Engineer: The binder, an antibody Fv, covers a patch where a proline-rich loop and a short helix lie beside exposed strand edges, so greasy, aromatic, polar and charged groups sit close together. The target is annotated as membrane attack complex component/perforin/complement C9, from Streptomyces, and may be a single domain of it.
Target sequence: MTYISDLTVLDGTKPDGSDTVPPTGYTKIWVDLNSGAHGDYLYFAYATSSDRKKAITDIQFSVGDKPTPPSGYQPIDTDLNKNTGKHRKAIWALFTRDPIAGGPLTGLRVHAGQAGSTPQPPWFSIDQDLNEGADGDYVRLLYTTS
Starting binder, heavy chain (HC) then light chain (LC): VH: QVQLVQSGAEVKKPGSSVKVSCKASGGLIIAFNLSWVRQAPGQGLEWMGWIIPFFETTNYAQKFQGRVIITADESSNTAYMELNSLKSEDTAVYYCAKKLAVRTEGRAGPTAGGFEIWGQGTMVTVSS VL: DIVLTQTPLSLPVSLGDQASISCRSSQSLLDDFGDNSLHWYLQKPGQSPKLLIYKASNRFSGVPDRFSGSGSGTDFTLKISRVEAEDLGVYFCSQTINYKQLTFGAGTKLELK

Co-folded model of the target and the binder:
């Protein structure tokens, strides 16, 4: 069984994402987090592990000022809405491996589209537009634990 | 649908131990966050600890640290709570309870959710 | 430990009355993500507790809409708009903000006058 064990953000300058190479052992999710907006070309990349103790158990987003991480949460030090315009809201991802926070994540996807669309099972969405306040698509992180 | 069925009532002498079982059906105990909660006659509820079997982790209330052992057996789909060095004040109904499933209410995290499913309770009487 | 103080301890009612039960916490129950980690249960005589409300204001599946929860931080209220016979029993609040040391209120007995 393979679990999502780490999460990072790649920051690129090309619309097709060709200038963002994930670190060794990471898989890039090929959906721009600023889809449809005029910002940096940002992509999630994740690592996997067969060790259940390395599994990510929860992912949260913070809007606005760079957060002080809650206990057990590790921040990703990249504004997910970077350079998308003057009305944008800065958005920060945090994740934890603490077992009490949730079940182990086994898959991650990014959906760019219209607000309010419901993901198909077994996918769940974190209801946070990662492109908030920008002129672009509604962008969400999807996850599964199955 | 998930159900939790507990072992039957027990009468114990002071100084002895009791082990209460909690068998799950309609779901796999390995995937649960399971707590034990007790209620002395005519009294309120007292949390004893939780187990998260998938991650092989437990946490015990300070009051019971050193006296309580919570375990789970995936093959029998059963959790156990063992309470040692029994005293008369340990006379209570003991419940197992499953924490509300992660993300069923949208946002997860360590502080989310209450106990969505409870076992029927097991009366443990400690008397001479 | 986080102390939850429920008032009143006993609440005599007539069927059809509105009922209101208070839970006051010794510490804020607002978590770092903006959720109040306060939950309500009903225990009918001879039965296990049953979840009514989670995270202060969310009705659990199957709970009638005459039950509502409100409050934030340290002060929380459970309301029953029209008490029915099946609502009689003991109501408990519980906190999970300290997920390594969960606590319950002492209970409020809803009983007929």
I number each chain sequentially from its first residue. What holds the starting design in place?

Analyst: Mostly HC. In CDR-H2, HC Trp50 and Ile52 rest against target Ile100, and Ile52 also meets target Pro99. HC Phe54 sits among target Tyr3, Arg52 and Pro104, while HC Phe55 covers target Arg52, Thr57, Pro99 and Pro104. CDR-H3 adds hydrogen bonds to target Gln60 and Ala101. From LC, Phe33 reaches target Gln60, Pro70 and Tyr73, and Tyr99 meets target Ile100. All of this is modelled: the structures and every change in binding come from computation, not from an experiment.

Engineer: The first candidate carries two CDR-H3 mutations, HC glycine 106 to asparagine and HC proline 110 to alanine. How does it fare?

Analyst: Predicted binding is improved, so both mutations are carried forward. HC Gly106 has no steady contact before; Asn106 lightly meets target Gln60, Ile126 and Asp127. HC Pro110 lies against target Ile100 and Ala101, whereas Ala110 forms a backbone-to-backbone hydrogen bond with Ala101. The binder also shifts: HC Arg103 gains target Phe124, and HC Glu105 gains a backbone bond with target Asp127, though their like charges sit close. Bonds from HC Ala108 and Gly109 are lost. Alanine's backbone hydrogen-bonds more readily than proline's, which may contribute, but the two mutations are not separated.

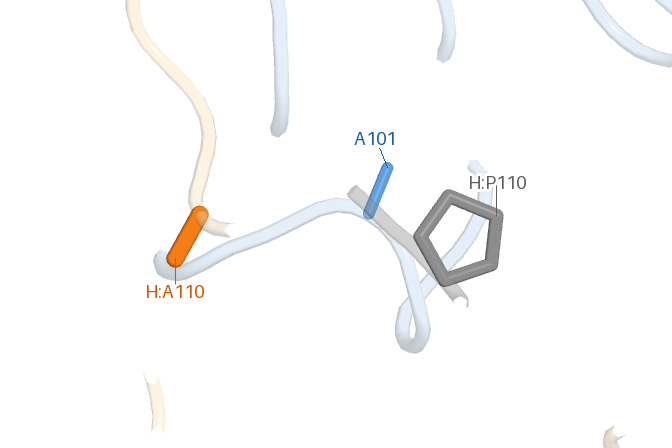
HC proline 110 to alanine beside target Ala101, with the old side chain in gray, the new one in orange and the target in blue. Dashes in these pictures mark polar contacts in a single prediction; only those that persist from model to model count as bonds in the text.

Engineer: Next, in CDR-H2, HC phenylalanine 54 to isoleucine and HC phenylalanine 55 to methionine. Both stay hydrophobic. Is that enough?

Analyst: No, the pair is predicted to be severely damaging, and the best design so far stays as it is. Phe54 covers target Tyr3, Arg52 and Pro104; Phe55 covers Arg52, Thr57, Pro99 and Pro104. With both replaced, the model finds no placement it can trust, so new contacts cannot be read. The likely loss is the aromatic rings, since greasiness is retained.

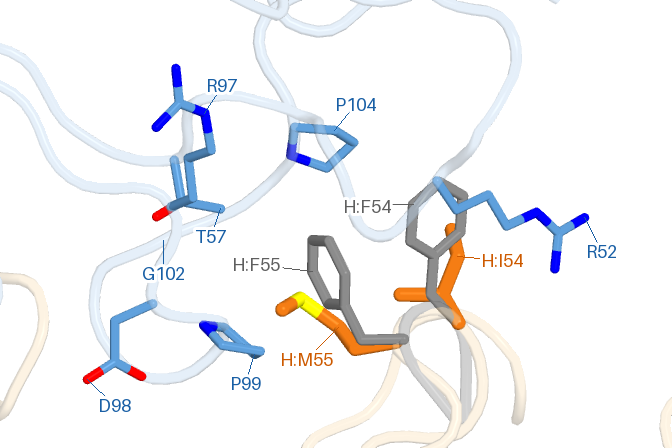
HC phenylalanine 55 to methionine and phenylalanine 54 to isoleucine, laid onto the earlier design near target Arg52, Thr57, Pro99 and Pro104.

Engineer: What about HC alanine 101 to arginine, in CDR-H3, with LC tyrosine 99 to phenylalanine, in CDR-L3?

Analyst: This candidate ranks far lower and is dropped. HC Ala101 has no steady contact to lose, while LC Tyr99 rests on target Ile100. The modelled complex becomes unreliable. Phenylalanine keeps the ring and loses only the hydroxyl, so the listed contacts do not explain so large a drop, nor show which mutation causes it.

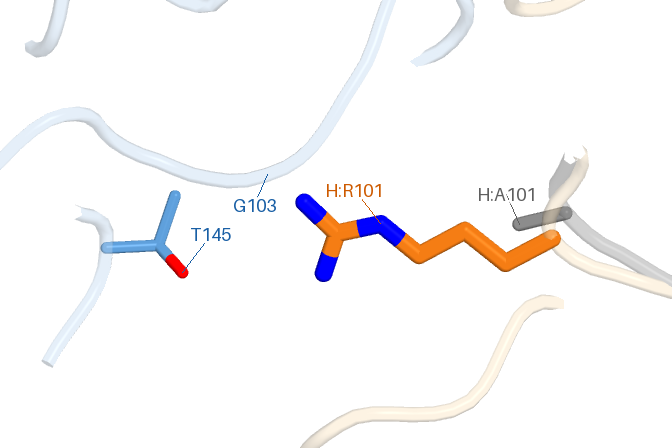
HC alanine 101 to arginine, laid onto the earlier design near target Gly103 and Thr145.

Engineer: Now the same HC alanine 101 to arginine, this time with HC threonine 104 to serine.

Analyst: This pair is favored by the calculation and becomes part of the best design so far. Neither original residue has a steady contact. Arg101 now grazes target Gly103, and Ser104 grazes target Tyr143. Such light touches account for the gain only thinly. Still, Arg101 is evidently acceptable in this company, which shifts suspicion for the previous failure towards LC Phe99 without proving it.

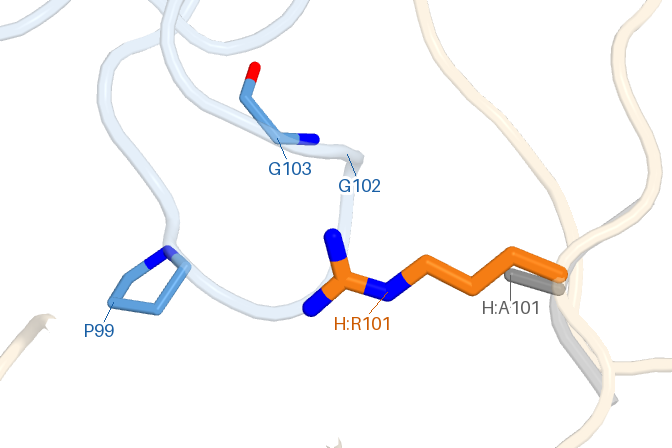
HC alanine 101 to arginine near target Pro99, Gly102 and Gly103.

Engineer: Further along CDR-H3, consider HC alanine 112 to proline with HC glutamate 116 to aspartate.

Analyst: The calculation disfavors them, plainly but not drastically, so neither is kept. Neither position steadily touches the target before or after, so the contacts offer no explanation. Any cost may be indirect, through the shape of the loop.

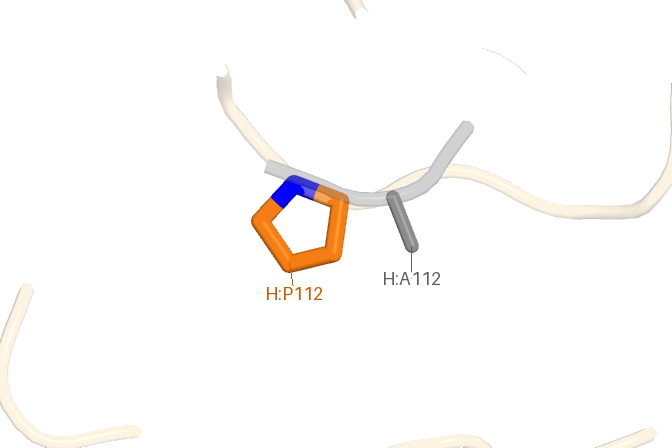
HC alanine 112 to proline, with no target residue close enough to be drawn.

Engineer: And HC alanine 112 to proline together with LC tyrosine 99 to phenylalanine?

Analyst: Predicted binding is greatly reduced, and the best design so far is unchanged. Pro112 costs less in its earlier pairing, so Phe99 again looks the likelier culprit, though it is never tested alone. Tyr99's known contact is with target Ile100; why its hydroxyl should matter is not visible there, and the candidate's own placement is too uncertain to help.

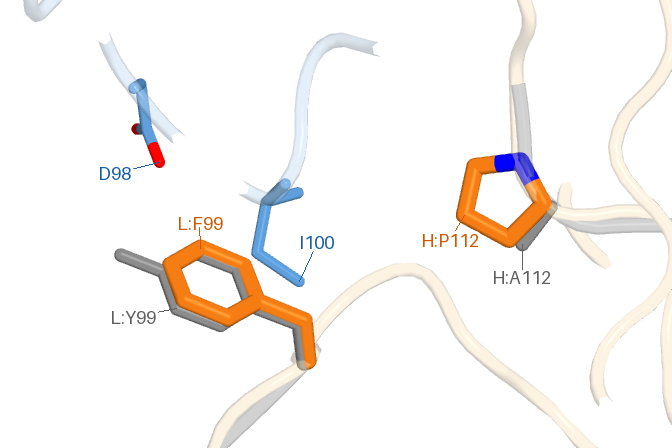
LC tyrosine 99 to phenylalanine and HC alanine 112 to proline, laid onto the earlier design near target Asp98 and Ile100.

Engineer: Two mutations in different loops: HC isoleucine 30 to aspartate in CDR-H1 and HC glutamate 105 to tyrosine in CDR-H3.

Analyst: Together they are expected to hurt badly, and they are discarded. Ile30 only brushes target Arg52, while Glu105 bonds backbone to backbone with target Asp127. No dependable arrangement emerges for the candidate. Aspartate near Arg52 should be attractive on charge alone, so the bulky tyrosine is one suspect, but the pair leaves this open.

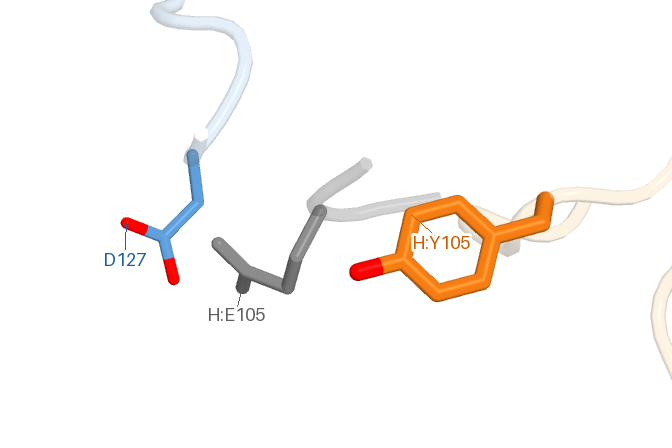
HC glutamate 105 to tyrosine, laid onto the earlier design near target Asp127.

Engineer: Position 105 again, as HC glutamate 105 to proline, alongside HC alanine 110 to lysine.

Analyst: Both are tolerated: predicted binding is essentially unchanged, so the best design so far stands. Pro105 keeps the backbone bond with target Asp127 and also rests against it, and Lys110 keeps the backbone bond with target Ala101. Because the key contacts come from the backbone, the side chains can probably vary, within limits.

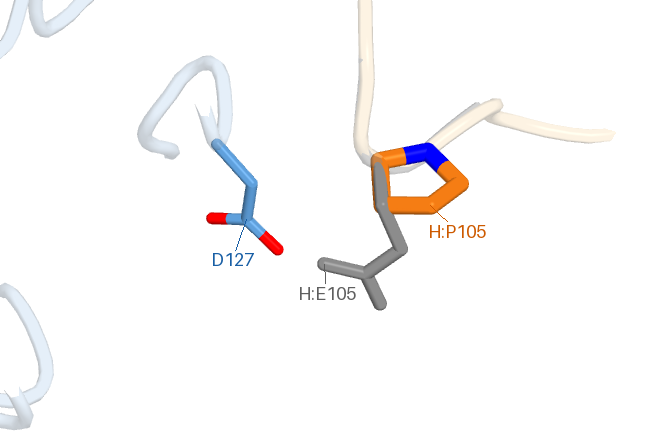
HC glutamate 105 to proline near target Asp127.

Engineer: How about HC phenylalanine 54 to glutamine with HC alanine 108 to leucine?

Analyst: The candidate ranks far below the best design so far, which is kept. Phe54 has its place among target Tyr3, Arg52 and Pro104. Ala108 is now central: it lies against target Asp58, Ile59, Leu105 and Tyr143, with backbone hydrogen bonds to Asp58 and Ile59. Leucine's extra bulk may not fit so crowded a spot, but losing the Phe54 ring could be equally to blame. The model cannot place this version reliably.

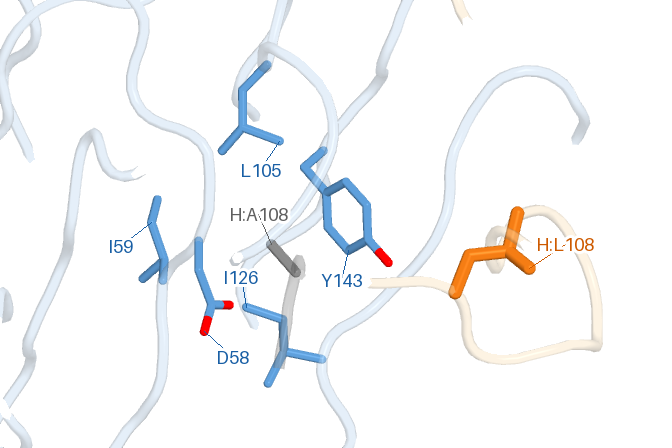
HC alanine 108 to leucine, laid onto the earlier design near target Asp58, Ile59, Leu105 and Tyr143.

Engineer: Then HC alanine 108 to phenylalanine and HC alanine 110 to isoleucine, both in CDR-H3.

Analyst: Severe damage is predicted, and neither is adopted. The close contacts of Ala108 and the Ala110 backbone bond to target Ala101 can no longer be confirmed. Phenylalanine is far larger than alanine, so crowding at 108 is a reasonable inference. Lys110 is tolerated earlier, so size alone does not condemn Ile110.

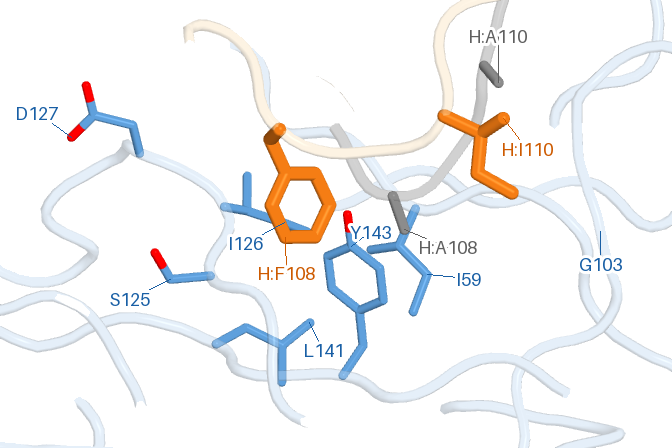
HC alanine 108 to phenylalanine and alanine 110 to isoleucine, laid onto the earlier design near target Ile59, Ile126, Asp127 and Tyr143.

Engineer: Next, HC arginine 103 to methionine with HC alanine 108 to glutamine.

Analyst: Much weaker binding is expected, and the candidate is set aside. Arg103 lies along target Phe124 and hydrogen-bonds to target Tyr143. Methionine could still offer a greasy surface but has no comparable polar group for that bond. Gln108 is again larger than alanine, so the blame may be shared, and no trustworthy new interface exists to settle it.

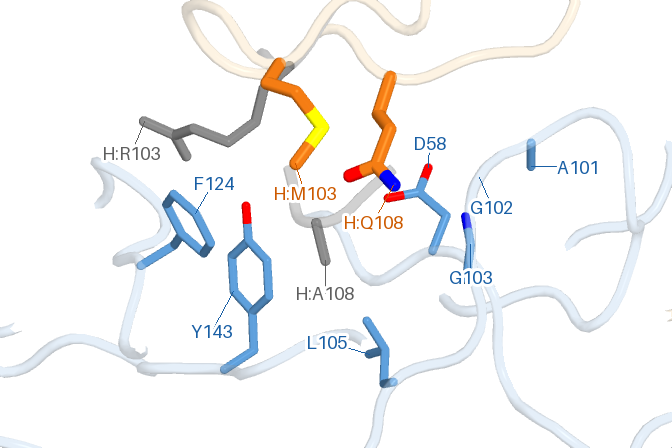
HC alanine 108 to glutamine and arginine 103 to methionine, laid onto the earlier design near target Asp58, Leu105, Phe124 and Tyr143.

Engineer: HC phenylalanine 54 to lysine, combined with HC glycine 109 to tyrosine?

Analyst: The calculation strongly disfavors this pair, and the best design so far remains. Phe54 loses its ring, and lysine brings a positive charge towards target Arg52, a probable source of repulsion. Gly109 has a backbone hydrogen bond to target Asp58, which a large tyrosine might also disturb. The resulting geometry is too uncertain to divide the cost.

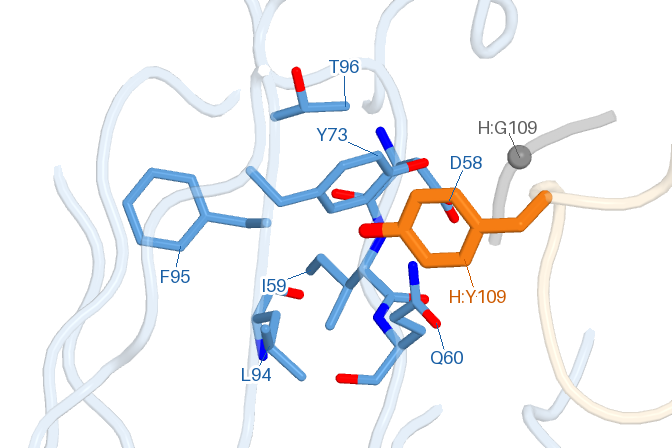
HC glycine 109 to tyrosine, laid onto the earlier design near target Asp58, Ile59, Gln60 and Tyr73.

Engineer: A gentler change at 55: HC phenylalanine 55 to tyrosine, with HC lysine 99 to threonine.

Analyst: Gentle or not, it is predicted to be highly damaging and is not carried forward. Phe55 is enclosed by target Arg52, Thr57, Pro99 and Pro104; Lys99 merely skims target Ile100. Tyrosine keeps the ring but adds a polar hydroxyl, which may suit this snug, largely greasy site poorly. Threonine's share is unknown, as the model offers no firm picture.

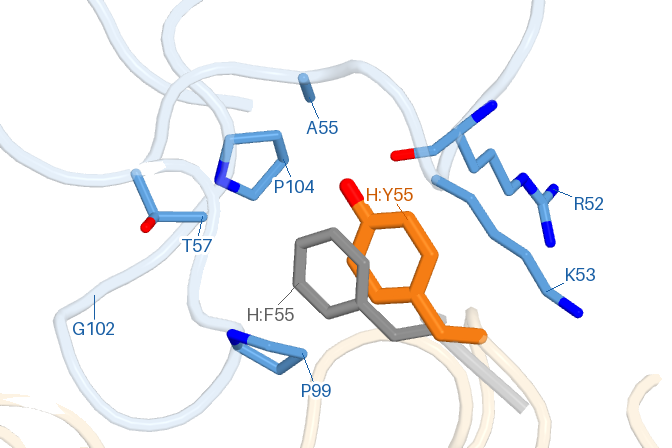
HC phenylalanine 55 to tyrosine, laid onto the earlier design near target Arg52, Thr57, Pro99 and Pro104.

Engineer: HC alanine 108 to phenylalanine returns, now with LC tyrosine 99 to glutamate.

Analyst: Another steep fall in predicted binding, so no change is kept. Phe108 threatens the same close contacts with target Asp58, Ile59, Leu105 and Tyr143, and its bulk might suffice to cause the fall. The candidate therefore says little about Glu99, which replaces the tyrosine resting on target Ile100.

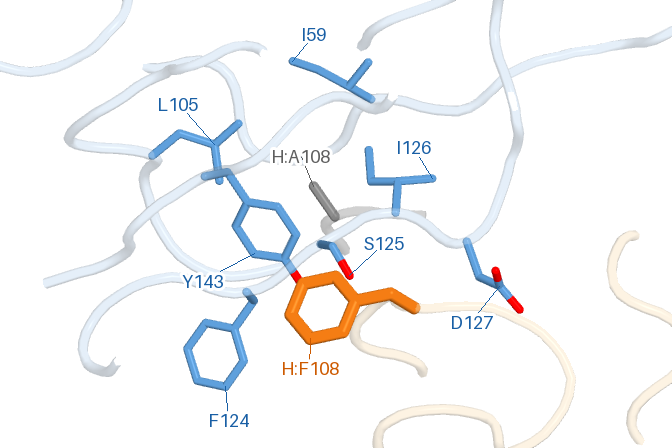
HC alanine 108 to phenylalanine, laid onto the earlier design near target Ile59, Leu105, Phe124 and Tyr143.

Engineer: What if 54 stays aromatic: HC phenylalanine 54 to tryptophan, with HC isoleucine 30 to proline?

Analyst: It still ranks far lower, and the best design so far holds. Here the new contacts are readable. Trp54 keeps target Arg52 and Pro104 and gains a backbone hydrogen bond to Arg52, but loses Tyr3. Pro30 loses the light touch on Arg52. Elsewhere, HC Glu56 meets target Lys53 and HC Arg101 meets target Gly102. Tryptophan's larger size may be a poor match, yet these contacts do not explain so large a penalty.

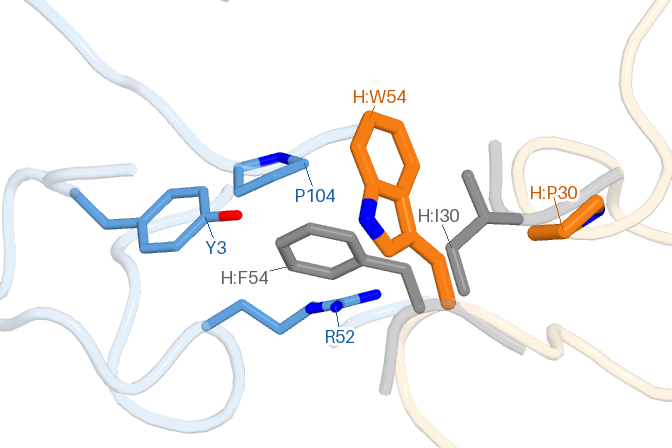
HC phenylalanine 54 to tryptophan and isoleucine 30 to proline near target Tyr3, Arg52 and Pro104.

Engineer: At the edge of the patch, HC isoleucine 30 to tyrosine and HC glutamate 56 to tyrosine.

Analyst: Predicted to be strongly damaging, so both are rejected. The originals make only light contact, Ile30 with target Arg52 and Glu56 with target Lys53. Removing Glu56's negative charge beside Lys53 is a plausible cost, but faint contacts hardly account for the size of the loss, and the new placement is unreliable.

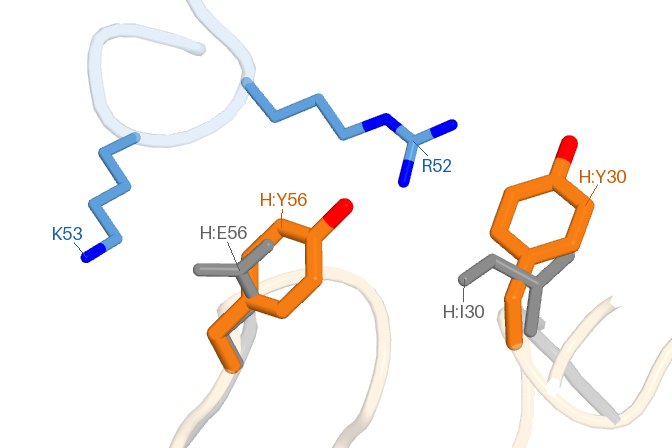
HC glutamate 56 to tyrosine and isoleucine 30 to tyrosine, laid onto the earlier design near target Arg52 and Lys53.

Engineer: Finally, HC arginine 103 to lysine with HC glycine 109 to serine, two modest replacements.

Analyst: Modest as they look, they are expected to hurt greatly, and neither is accepted. Arg103 meets target Phe124 and Tyr143; Gly109 bonds through its backbone to target Asp58. Lysine preserves the positive charge, so charge alone may not be what matters at 103. Serine adds a side chain where glycine has none. Which change dominates remains unresolved.

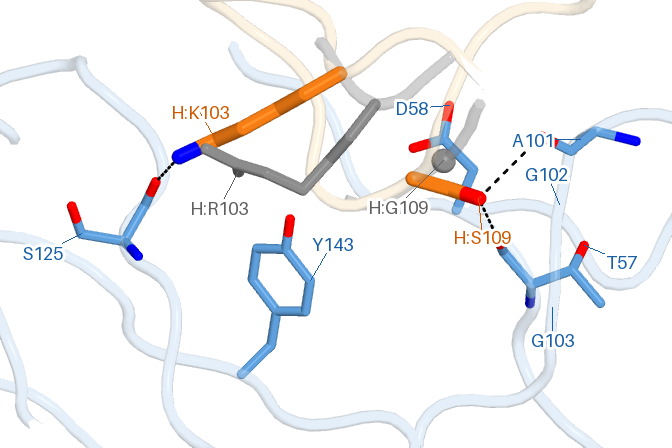
HC glycine 109 to serine and arginine 103 to lysine near target Asp58, Ala101, Gly102 and Tyr143.

Engineer: Which design finishes on top?

Analyst: The one with HC Arg101, Ser104, Asn106 and Ala110, predicted to rank far above the start.
Final binder: VH: QVQLVQSGAEVKKPGSSVKVSCKASGGLIIAFNLSWVRQAPGQGLEWMGWIIPFFETTNYAQKFQGRVIITADESSNTAYMELNSLKSEDTAVYYCAKKLRVRSENRAGATAGGFEIWGQGTMVTVSS VL: DIVLTQTPLSLPVSLGDQASISCRSSQSLLDDFGDNSLHWYLQKPGQSPKLLIYKASNRFSGVPDRFSGSGSGTDFTLKISRVEAEDLGVYFCSQTINYKQLTFGAGTKLELK

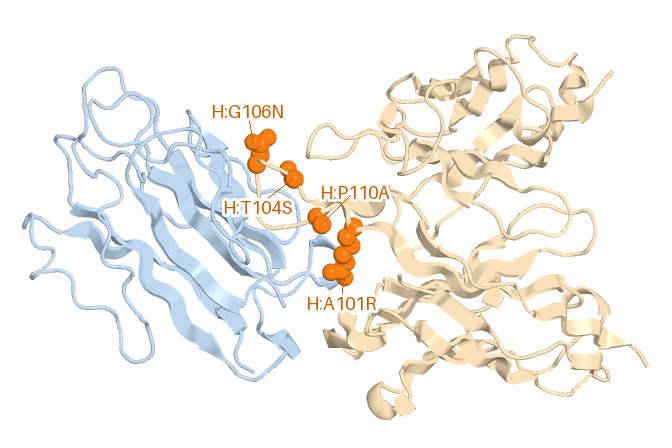
The whole final complex, with the target in pale blue, the binder in pale orange and the side chains that differ from the start as orange spheres.

Engineer: So what does this target want from a binder?

Analyst: The predictions favor phenylalanine at HC 54 and 55, against target Arg52 and the prolines; every replacement tried there, aromatic or not, comes with a large loss, though always in a pair. HC Trp50 and Ile52 add greasy contact with Ile100 and Pro99, but are never varied. In CDR-H3, the predictions favor arginine at 103 for Phe124 and Tyr143, and small residues, alanine at 108 and glycine at 109, where the backbone bonds to the strand around Asp58. HC Arg107, also unvaried, forms a salt bridge with Asp58 in the final model.

HC 105 and 110 work mainly through their backbones: proline and lysine are tolerated there, while tyrosine and isoleucine appear only in failing pairs. On LC, keeping Tyr99 against Ile100 looks wise, and Phe33 still meets Tyr73. The main things to avoid are bulk at HC 108 and 109 and any swap of the two phenylalanines. Proline at HC 112 also looks unhelpful, and changes at HC 30 and 56 are risky for reasons the contacts leave unclear.